How does a protein grip a surface where greasy side chains lie interspersed with charged ones? Our site, on a fungal EthD domain-containing protein from the leotiomyceta, spreads leucine, valine and proline among arginine and glutamate, across helix, loop and strand. Covering nonpolar surface pays, but stripping water from a polar group costs something unless a partner replaces it.

Here is the target: MTATYTNLYPREAEFNGNYYVNTHMALAAELLGPSVLVSWELYRLPDDAPFSYEIAVTWASAEARQRALESDAGQTLARDVVNFSRMPPIVMLRRPLACGGP

And here is the starting binder, a nanobody: QVQLVESGGGLVQAGGSLRLSCAASGATVEGLTMTWFRQAPGKEREFVAAVVGFFDETTYLPSVKGRFTISRDNAKNTVYLQMSSLKPEDTAVYYCGGGFGFNFYLEEDIRYWGQGTQVTVSS

Here is the predicted structure of the unmutated complex.
């Protein structure tokens, strides 16, 4: 079962979206591959919000994410965060409660 | 396999100071988000302080901010909690916690735990 984590970057982090998209996530795709890192979505938040960007990252499972975080690849990617953000993100597992539509 | 071992707890009078140590093996503390939690008798384990992996960013429980300082010594692969101006309400078992990634606030965010060290603050 896939697991999606919300990553929120504070406004003070001065998040570099071009680096994130073109360098960090290219490196993530290379090091982890699609069997571990399923997808990601980058969102710019309103200028008056306390967070400037949200990234929803979908992993193959919470266990696959944990193994990735503990790996050399995952540690390389965690270290790379300092290259596009002055502050660490706040990271939260999304637990689905409901969905709907008309 | 990451292992965490706390030391430095003890009995101290109110207003006193203690320094807790958490020695890590199996990973470097530079890359780990390192935390301290505490648990008083009959209470839930509560967050005290964190230093986030690869960052110098620190976070503190509001009631200890200004009195407690978390620090990382990469050469010794050890994290410290310097506690000053101790109060009887600080009496608890203090646990060192760690994990890869940037999560730290909840007990469930912590992957690796030490055994805990008792701090008792007498009035």
């Amino acid at each position: 079962m896939t697991a999606t984590y919300t990553n929120l970057y504070p406004r003070e982090a001065e998040f570099n979206g071009n680096y994130y998209v073109n360098t960090h996530m290219a490196l993530a795709a290379e090091l982890l591959g699609p069997s571990v890192l399923v997808s990601w979505e980058l969102y710019r938040l309103p200028d008056d919000a306390p967070f400037s960007y949200e990234i929803a990252v979908t992993w193959a499972s919470a266990e696959a994410r944990q193994r990735a975080l503990e790996s050399d690849a995952g540690q390389t990617l965690a270290r790379d965060v300092v290259n596009f953000s002055r502050m660490p993100p706040i990271v939260m597992l999304r637990r689905p409660l409901a969905c709907g539509g008309p | 396999q990451v292992q965490l071992v706390e030391s430095g707890g003890g009995l101290v009078q109110a207003g006193g100071s203690l320094r807790l140590s958490c020695a890590a093996s199996g990973a470097t503390v530079e890359g780990l988000t390192m935390t301290w939690f505490r648990q008083a008798p009959g209470k839930e384990r509560e967050f005290v302080a964190a230093v986030v992996g690869f960052f110098d960013e620190t976070t503190y429980l509001p009631s200890v901010k200004g009195r407690f300082t978390i620090s990382r010594d990469n050469a010794k692969n050890t994290v410290y909690l310097q506690m000053s101006s101790l109060k009887p309400e600080d009496t608890a078992v203090y646990y060192c916690g760690g994990g890869f990634g940037f999560n730290f606030y909840l007990e469930e965010d912590i992957r690796y735990w030490g055994q805990g060290t008792q701090v008792t603050v007498s009035s």

Every structure and effect I describe comes from a computed prediction of the interface, and none is measured. Numbering runs sequentially along each chain rather than by an antibody scheme. Each step makes substitutions in the best binder so far, which I call the parent sequence.

We begin with N103M+L106E, both in CDR3. N103 rests against the target's strand residue V91 and hydrogen-bonds to its backbone, while L106 has no lasting contact. The pair is predicted to make a tighter binder than the parent sequence, and we carry it forward. M103 gives up the hydrogen bond but reaches the target's Y5 as well as V91, and E106 stays unengaged. Broader nonpolar contact plausibly helps, though neither substitution is tested alone.

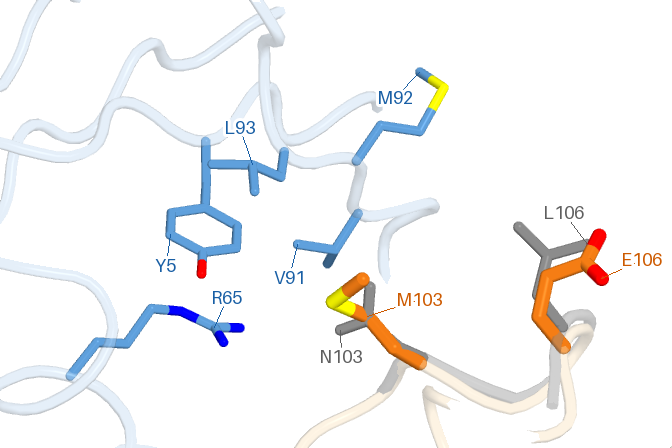
N103M+L106E near target Y5, R65 and V91, with old side chains in gray, new ones in orange and target residues in blue. Here and below, any dashes link polar atoms that lie close in one sampled model; the text goes by what most predictions agree on, which may be fewer bonds.

Next comes E57I+M103N. E57, in CDR2, lies against the target's P88, and M103 against its Y5 and V91. Assuming the binder acquires both, the complex is expected to be less stable. I57 only grazes target M87 and P88. N103 recovers its backbone hydrogen bond without the packing, and the binder's F102 slips off V91. Thinner packing may explain the result, and we keep the parent sequence.

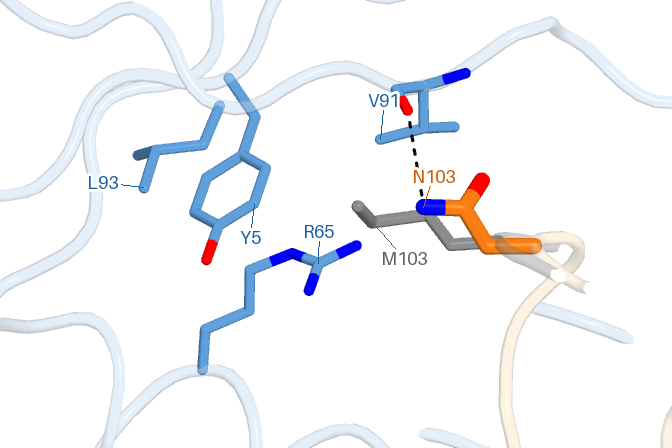
M103N beside target Y5, R65, V91 and L93.

Step three is V52A+F55G+M103G+R111K. V52 touches the target's P88, and F55 spreads over its V81, V82, R86, M87 and P88. M103 meets target Y5 and V91, and R111 forms a salt bridge with target E70. The prediction would seem to leave affinity far lower. No reliable arrangement of the complex emerges, probably because so much nonpolar side chain disappears at once.

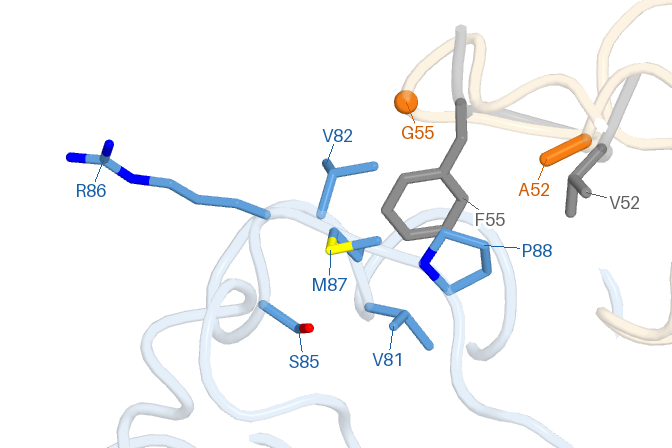
F55G+V52A laid onto the parent's pose, near target V81, V82, M87 and P88.

Now take F54Y+F55I, in CDR2. F54 leans on the target's helical A78 and R79, and F55 covers the patch from V81 to P88 where that helix gives way to a loop. Bearing these substitutions, the nanobody is computed to bind much less strongly. Its position becomes uncertain, so we can only infer that the added hydroxyl, the exchange of a flat ring for a branched chain, or both, fit poorly.

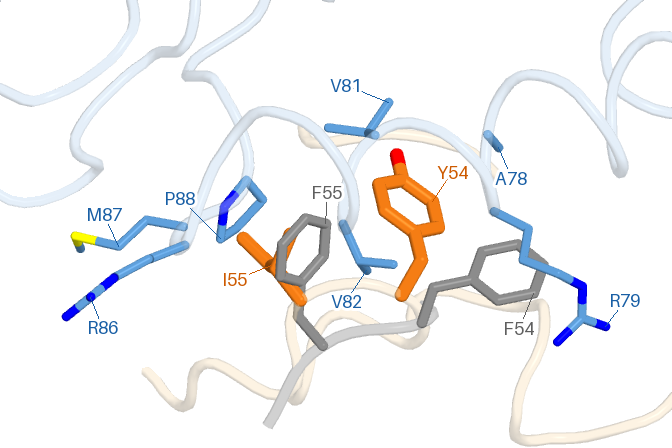
F54Y+F55I superimposed on the parent's pose, with target A78, R79, V82 and P88.

With F55Y+F102L we alter F55 on that same patch and F102, in CDR3, which touches the target's A78, V81, P88, P89 and V91. This makes for a far worse predicted binder, with no dependable placement. Both rings meet target V81 and P88, so adding polarity to one while shrinking the other may disrupt a shared hydrophobic cluster.

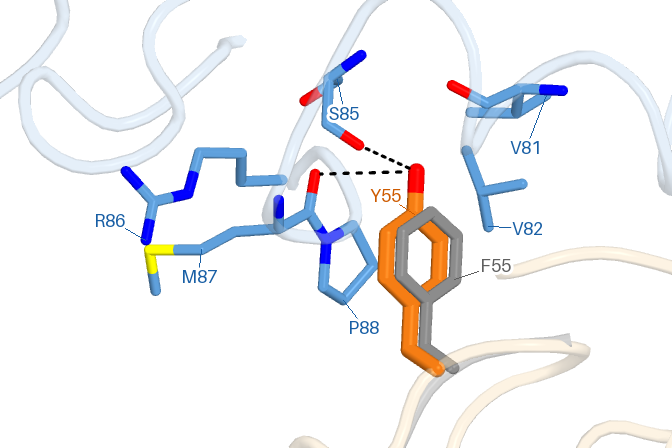
F55Y among target V81, V82, R86, M87 and P88.

Step six, R111F+Y112G, moves along CDR3. R111 pairs with the target's E70, which Y112 just brushes. The modelled result is a much looser binder than the parent sequence. Neither new residue holds a contact, and the binder's F102 loses target V91. Phenylalanine cannot replace the charge pair, and glycine may also slacken the loop.

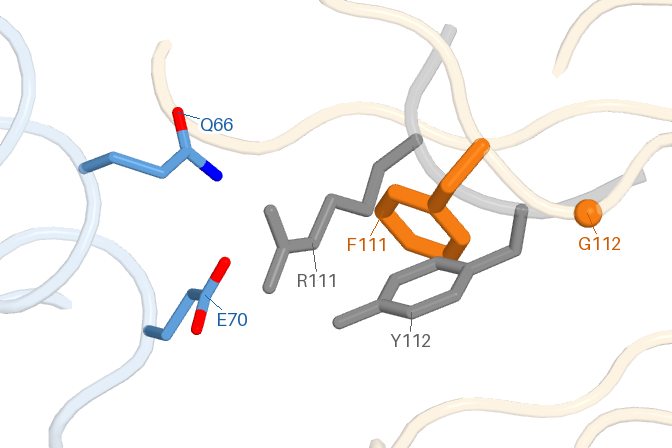
R111F+Y112G opposite target Q66 and E70.

Consider F100Y+G101K. F100 sits on the target's helical L69, E70 and Q75, and G101 lightly touches L69. If the binder takes these on, we expect a far less stable complex. Y100 keeps the same neighbors, but K101 comes close to the target's R65, positive against positive. The binder's M103 trades target Y5 for I90, and its F102 leaves V91, which suggests that repulsion displaces the loop.

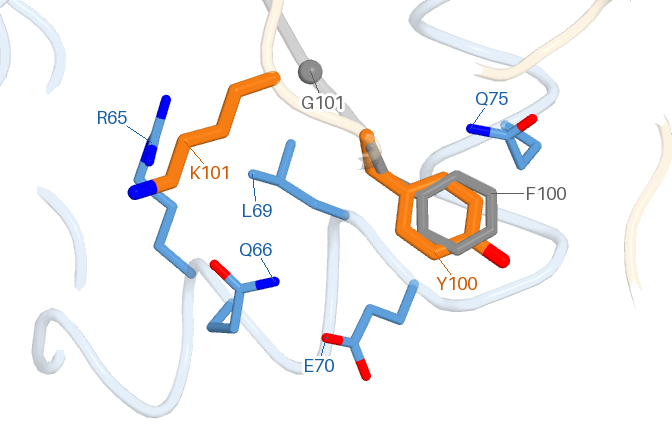
F100Y+G101K with target R65, L69, E70 and Q75.

Step eight is F55I+Y112W, changing the ring on the target's helix-to-loop patch and the tyrosine that skims its E70. It would seem that this leaves predicted affinity much lower, and no trustworthy pose is found. F55I also appears in step four, so I suspect the missing ring, although the bulky tryptophan could contribute.

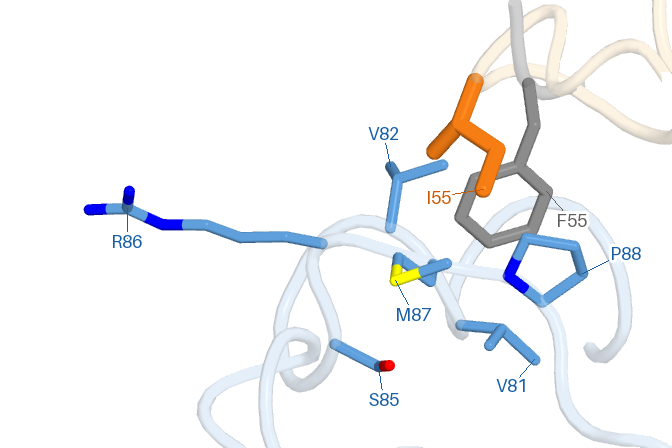
F55I placed on the parent's pose, against target V81, V82, R86, M87 and P88.

Then we have F55Y+F100T+F102I+R111H. F55 and F102 share the target's V81 and P88, F100 covers its L69, E70 and Q75, and R111 bridges to E70. With these substitutions, the binder is modelled to hold the target far less strongly. It cannot be placed with any certainty. Removing two rings and a dependable positive charge offers several causes that we cannot separate.

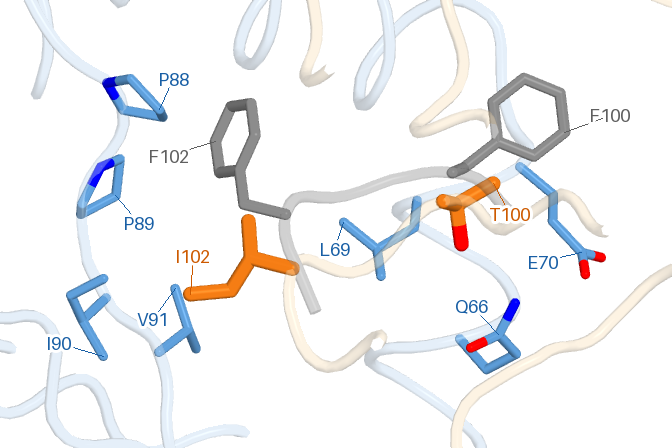
F102I+F100T overlaid on the parent's pose, near target L69, E70, P88, P89 and V91.

Step ten is F54L+Y112H. F54 rests on the target's A78 and R79, and Y112 has its glancing contact with E70. Against this target, the pair makes for a much worse binder in the prediction. Both replacements keep their partners, and the only contact lost is between binder F102 and target V91. The contacts do little to explain so large a change.

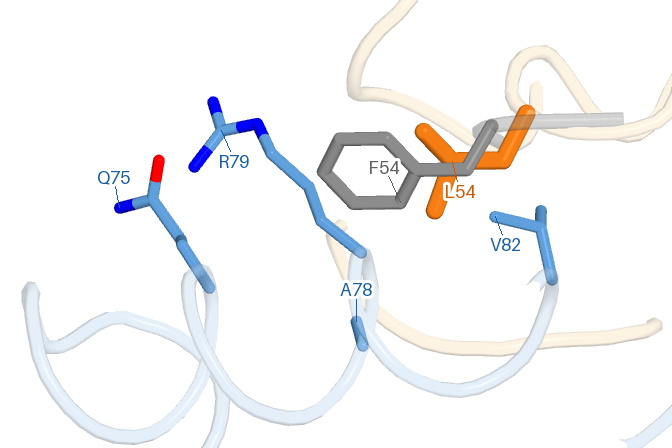
F54L beside target Q75, A78, R79 and V82.

In F55H+Y112K, we return to the phenylalanine over the target's V81 and P88 and the tyrosine at the edge of its E70. These are predicted to make a far looser binder than the parent sequence, with no convincing docked position. Histidine is a flat ring too, but smaller and more polar, so shape alone may not satisfy this patch. The lysine's share is unknown.

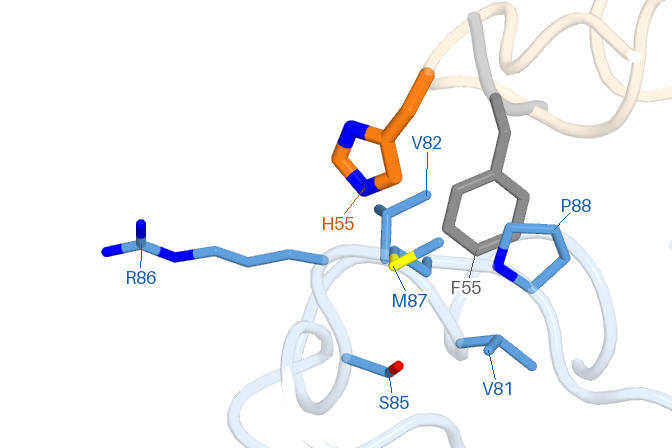
F55H set onto the parent's pose, with target V81, V82, R86, M87 and P88.

Step twelve is E57A+F100K. E57 touches the target's P88, and F100 its L69, E70 and Q75. Once the binder acquires them, the complex is computed to be less stable. Those contacts all survive, and K100 even adds a hydrogen bond to the backbone of target E70. Perhaps a flexible, charged chain covers the helix less well than a ring, though the shortening at position 57 could also matter.

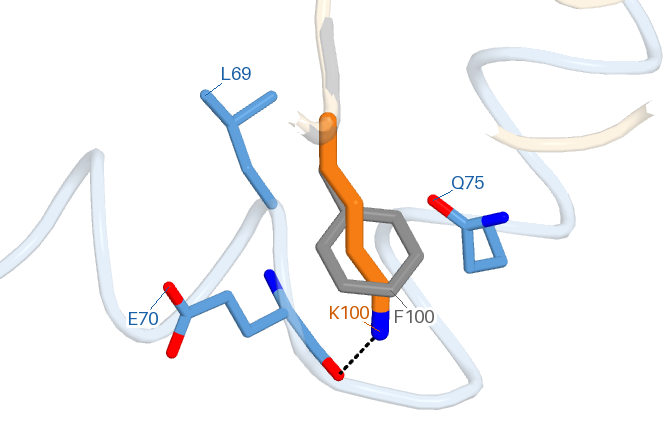
F100K against target L69, E70 and Q75.

Now for F54D+E57I, where F54 lies on the target's A78 and R79, and E57 on its P88. Modelled affinity appears to end up far lower. D54 forms a salt bridge with R79 but lets go of A78, while I57 stays on P88. The binder's R111 now also packs against target E70, and its F102 loses V91. An exposed charge pair may be poor compensation for a ring's nonpolar cover.

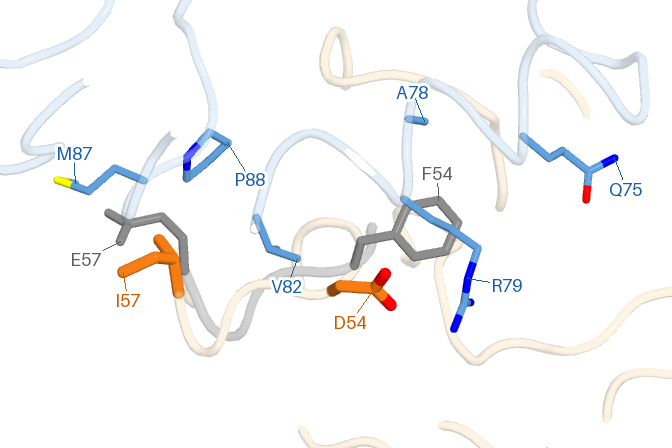
F54D+E57I with target A78, R79, M87 and P88.

Step fourteen is E30K+F54S. E30, in CDR1, makes a salt bridge with the target's R79, on which F54 also rests, along with A78. Carrying this pair, the nanobody is expected to bind much less strongly. K30 finds no stable partner, and S54 merely skims target R79 and V82. The likely trouble is that R79 loses both its countercharge and its aromatic cover.

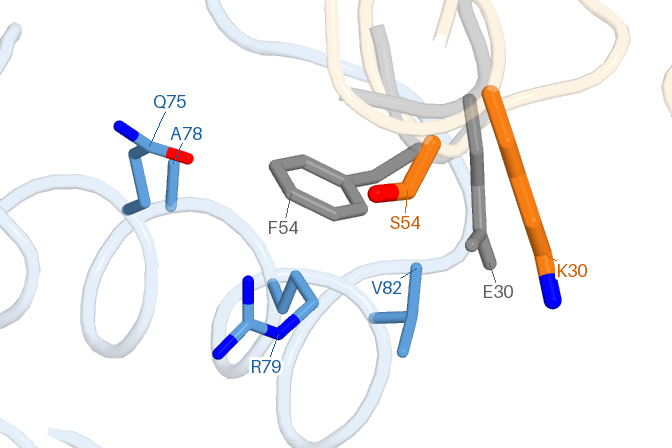
E30K+F54S near target Q75, A78, R79 and V82.

Next is E30K+F54L+F55I+G101D. E30 and F54 meet the target's R79, F55 occupies the helix-to-loop patch, and G101 brushes target L69. By prediction, the combination makes for a far worse binder. Its pose is unresolved. A reversed charge and two missing rings are plausible reasons, but we learn little about the aspartate.

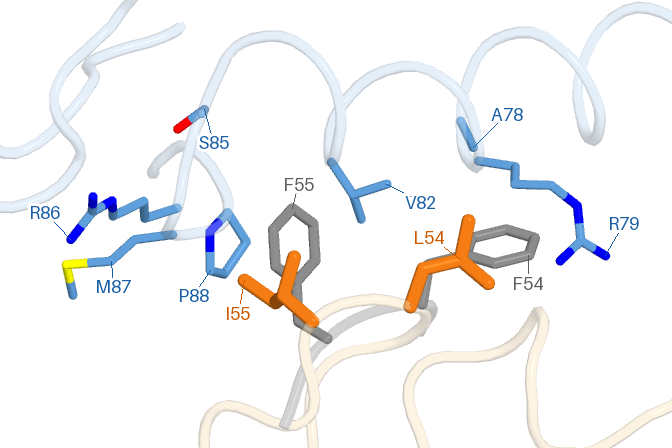
F54L+F55I mapped onto the parent's pose, beside target A78, R79, V82 and P88.

Step sixteen is E57Y+G99T+M103Q+F104Y. E57 touches the target's P88 and M103 its Y5 and V91, while G99 and F104 have no regular partners. The set is predicted to give a tighter binder, and it becomes the parent sequence. Y57 covers target M87 as well as P88, Q103 keeps V91, and T99 and Y104 remain out of contact. The binder's unchanged Y105 gains a hydrogen bond to the V91 backbone. That bond and the wider loop coverage may both help. Binder F102 loses target V91 here too, so that loss alone need not be damaging.

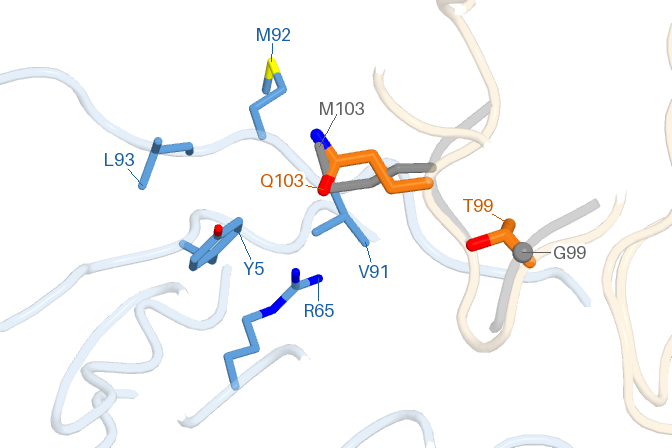
M103Q+G99T with target Y5, R65, V91 and L93.

From there we try F54L+Y105F. F54 sits on the target's A78 and R79, and Y105 makes that hydrogen bond to V91. Assuming the binder acquires both, the predicted complex is far less stable, and its geometry is in doubt. Losing the tyrosine hydroxyl could matter, but F54L also accompanies large losses in steps ten and fifteen, which makes it my stronger suspect.

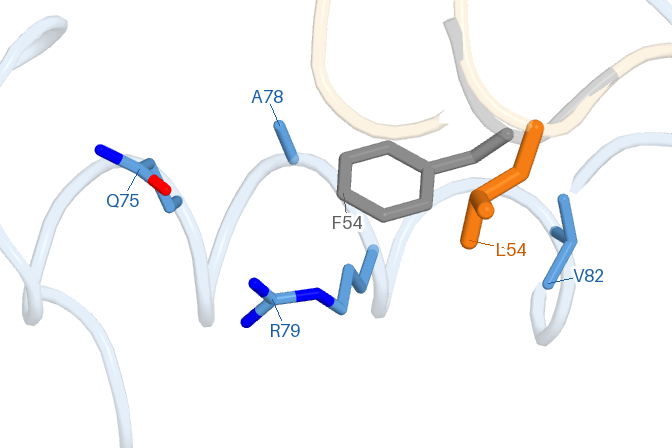
F54L facing target Q75, A78, R79 and V82.

Step eighteen is E30D+F102M. E30 pairs with the target's R79, and F102 now touches its A78, V81, P88 and P89. It would seem that computed affinity is left much lower. No binding mode is reliably predicted. The shorter acid may struggle to reach the arginine, and flexible methionine may fill the ring's space poorly.

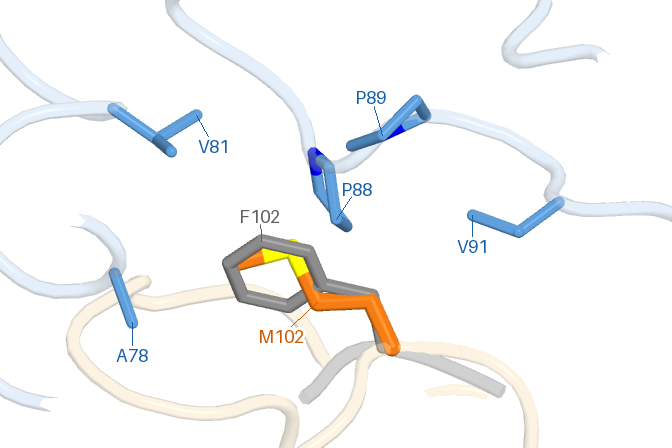
F102M amid target A78, V81, P88, P89 and V91.

Step nineteen is G53A+Y105D. G53, in CDR2, has no persistent contact, and Y105 bonds to the backbone of target V91. Bearing these substitutions, the nanobody is predicted to bind more strongly, and we keep both. Neither new residue holds onto the target. Instead, binder Q103 takes over the hydrogen bond to V91, and target Q75 gains packing from binder F54 and a backbone hydrogen bond from binder G31. The benefit looks indirect, perhaps a resettling of the loops.

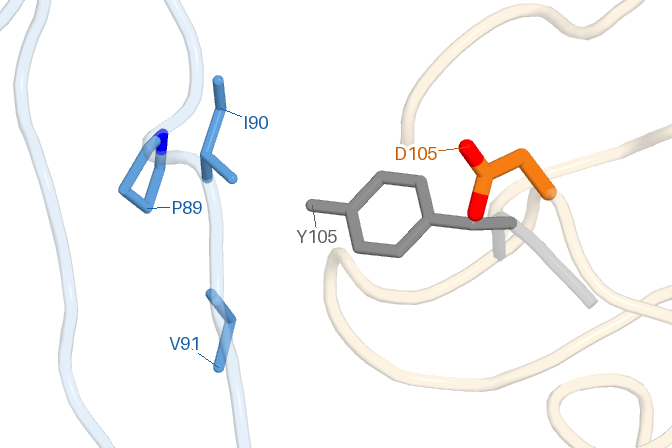
Y105D near target P89, I90 and V91.

That gives us the best design of the run, G53A+E57Y+G99T+N103Q+F104Y+Y105D+L106E relative to the start. It is predicted to bind far better than the starting nanobody, with a confidently modelled interface.

Its sequence is: QVQLVESGGGLVQAGGSLRLSCAASGATVEGLTMTWFRQAPGKEREFVAAVVAFFDYTTYLPSVKGRFTISRDNAKNTVYLQMSSLKPEDTAVYYCGGTFGFQYDEEEDIRYWGQGTQVTVSS

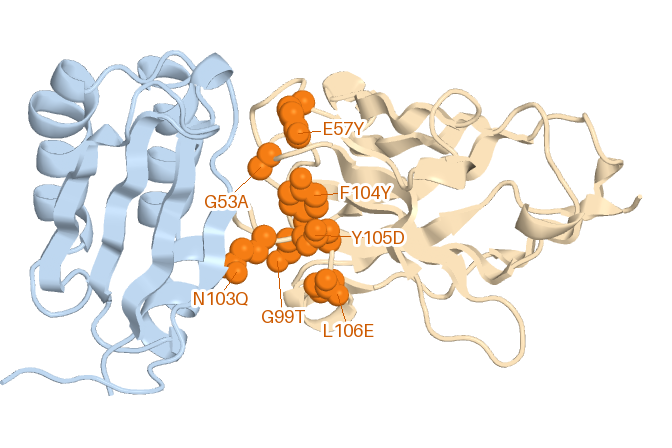
The whole final complex, with the target in pale blue, the binder in pale orange and side chains that differ from the start as orange spheres.

So what does this target want? The predictions favor an aromatic center: binder F54 on the target's Q75, A78 and R79, F55 across its helix-to-loop patch, F100 on its L69, E70 and Q75, and F102 against its A78, V81 and P89. Beside these, they favor the binder's V52 and Y57 on target P88, and complementary charges, with binder E30 facing R79 and binder R111 facing E70. At binder position 103, both methionine and glutamine appear in improved designs. The final glutamine packs against target Y5 and V91 while hydrogen-bonding to R65 and the V91 backbone.

The predictions disfavor replacing those phenylalanines, even with close relatives, disturbing either salt bridge, or putting a positive charge beside the target's R65. Since substitutions always arrive together, these are patterns across steps rather than isolated effects. They favor keeping the rings and charge pairs and looking for gains in the loop positions around them.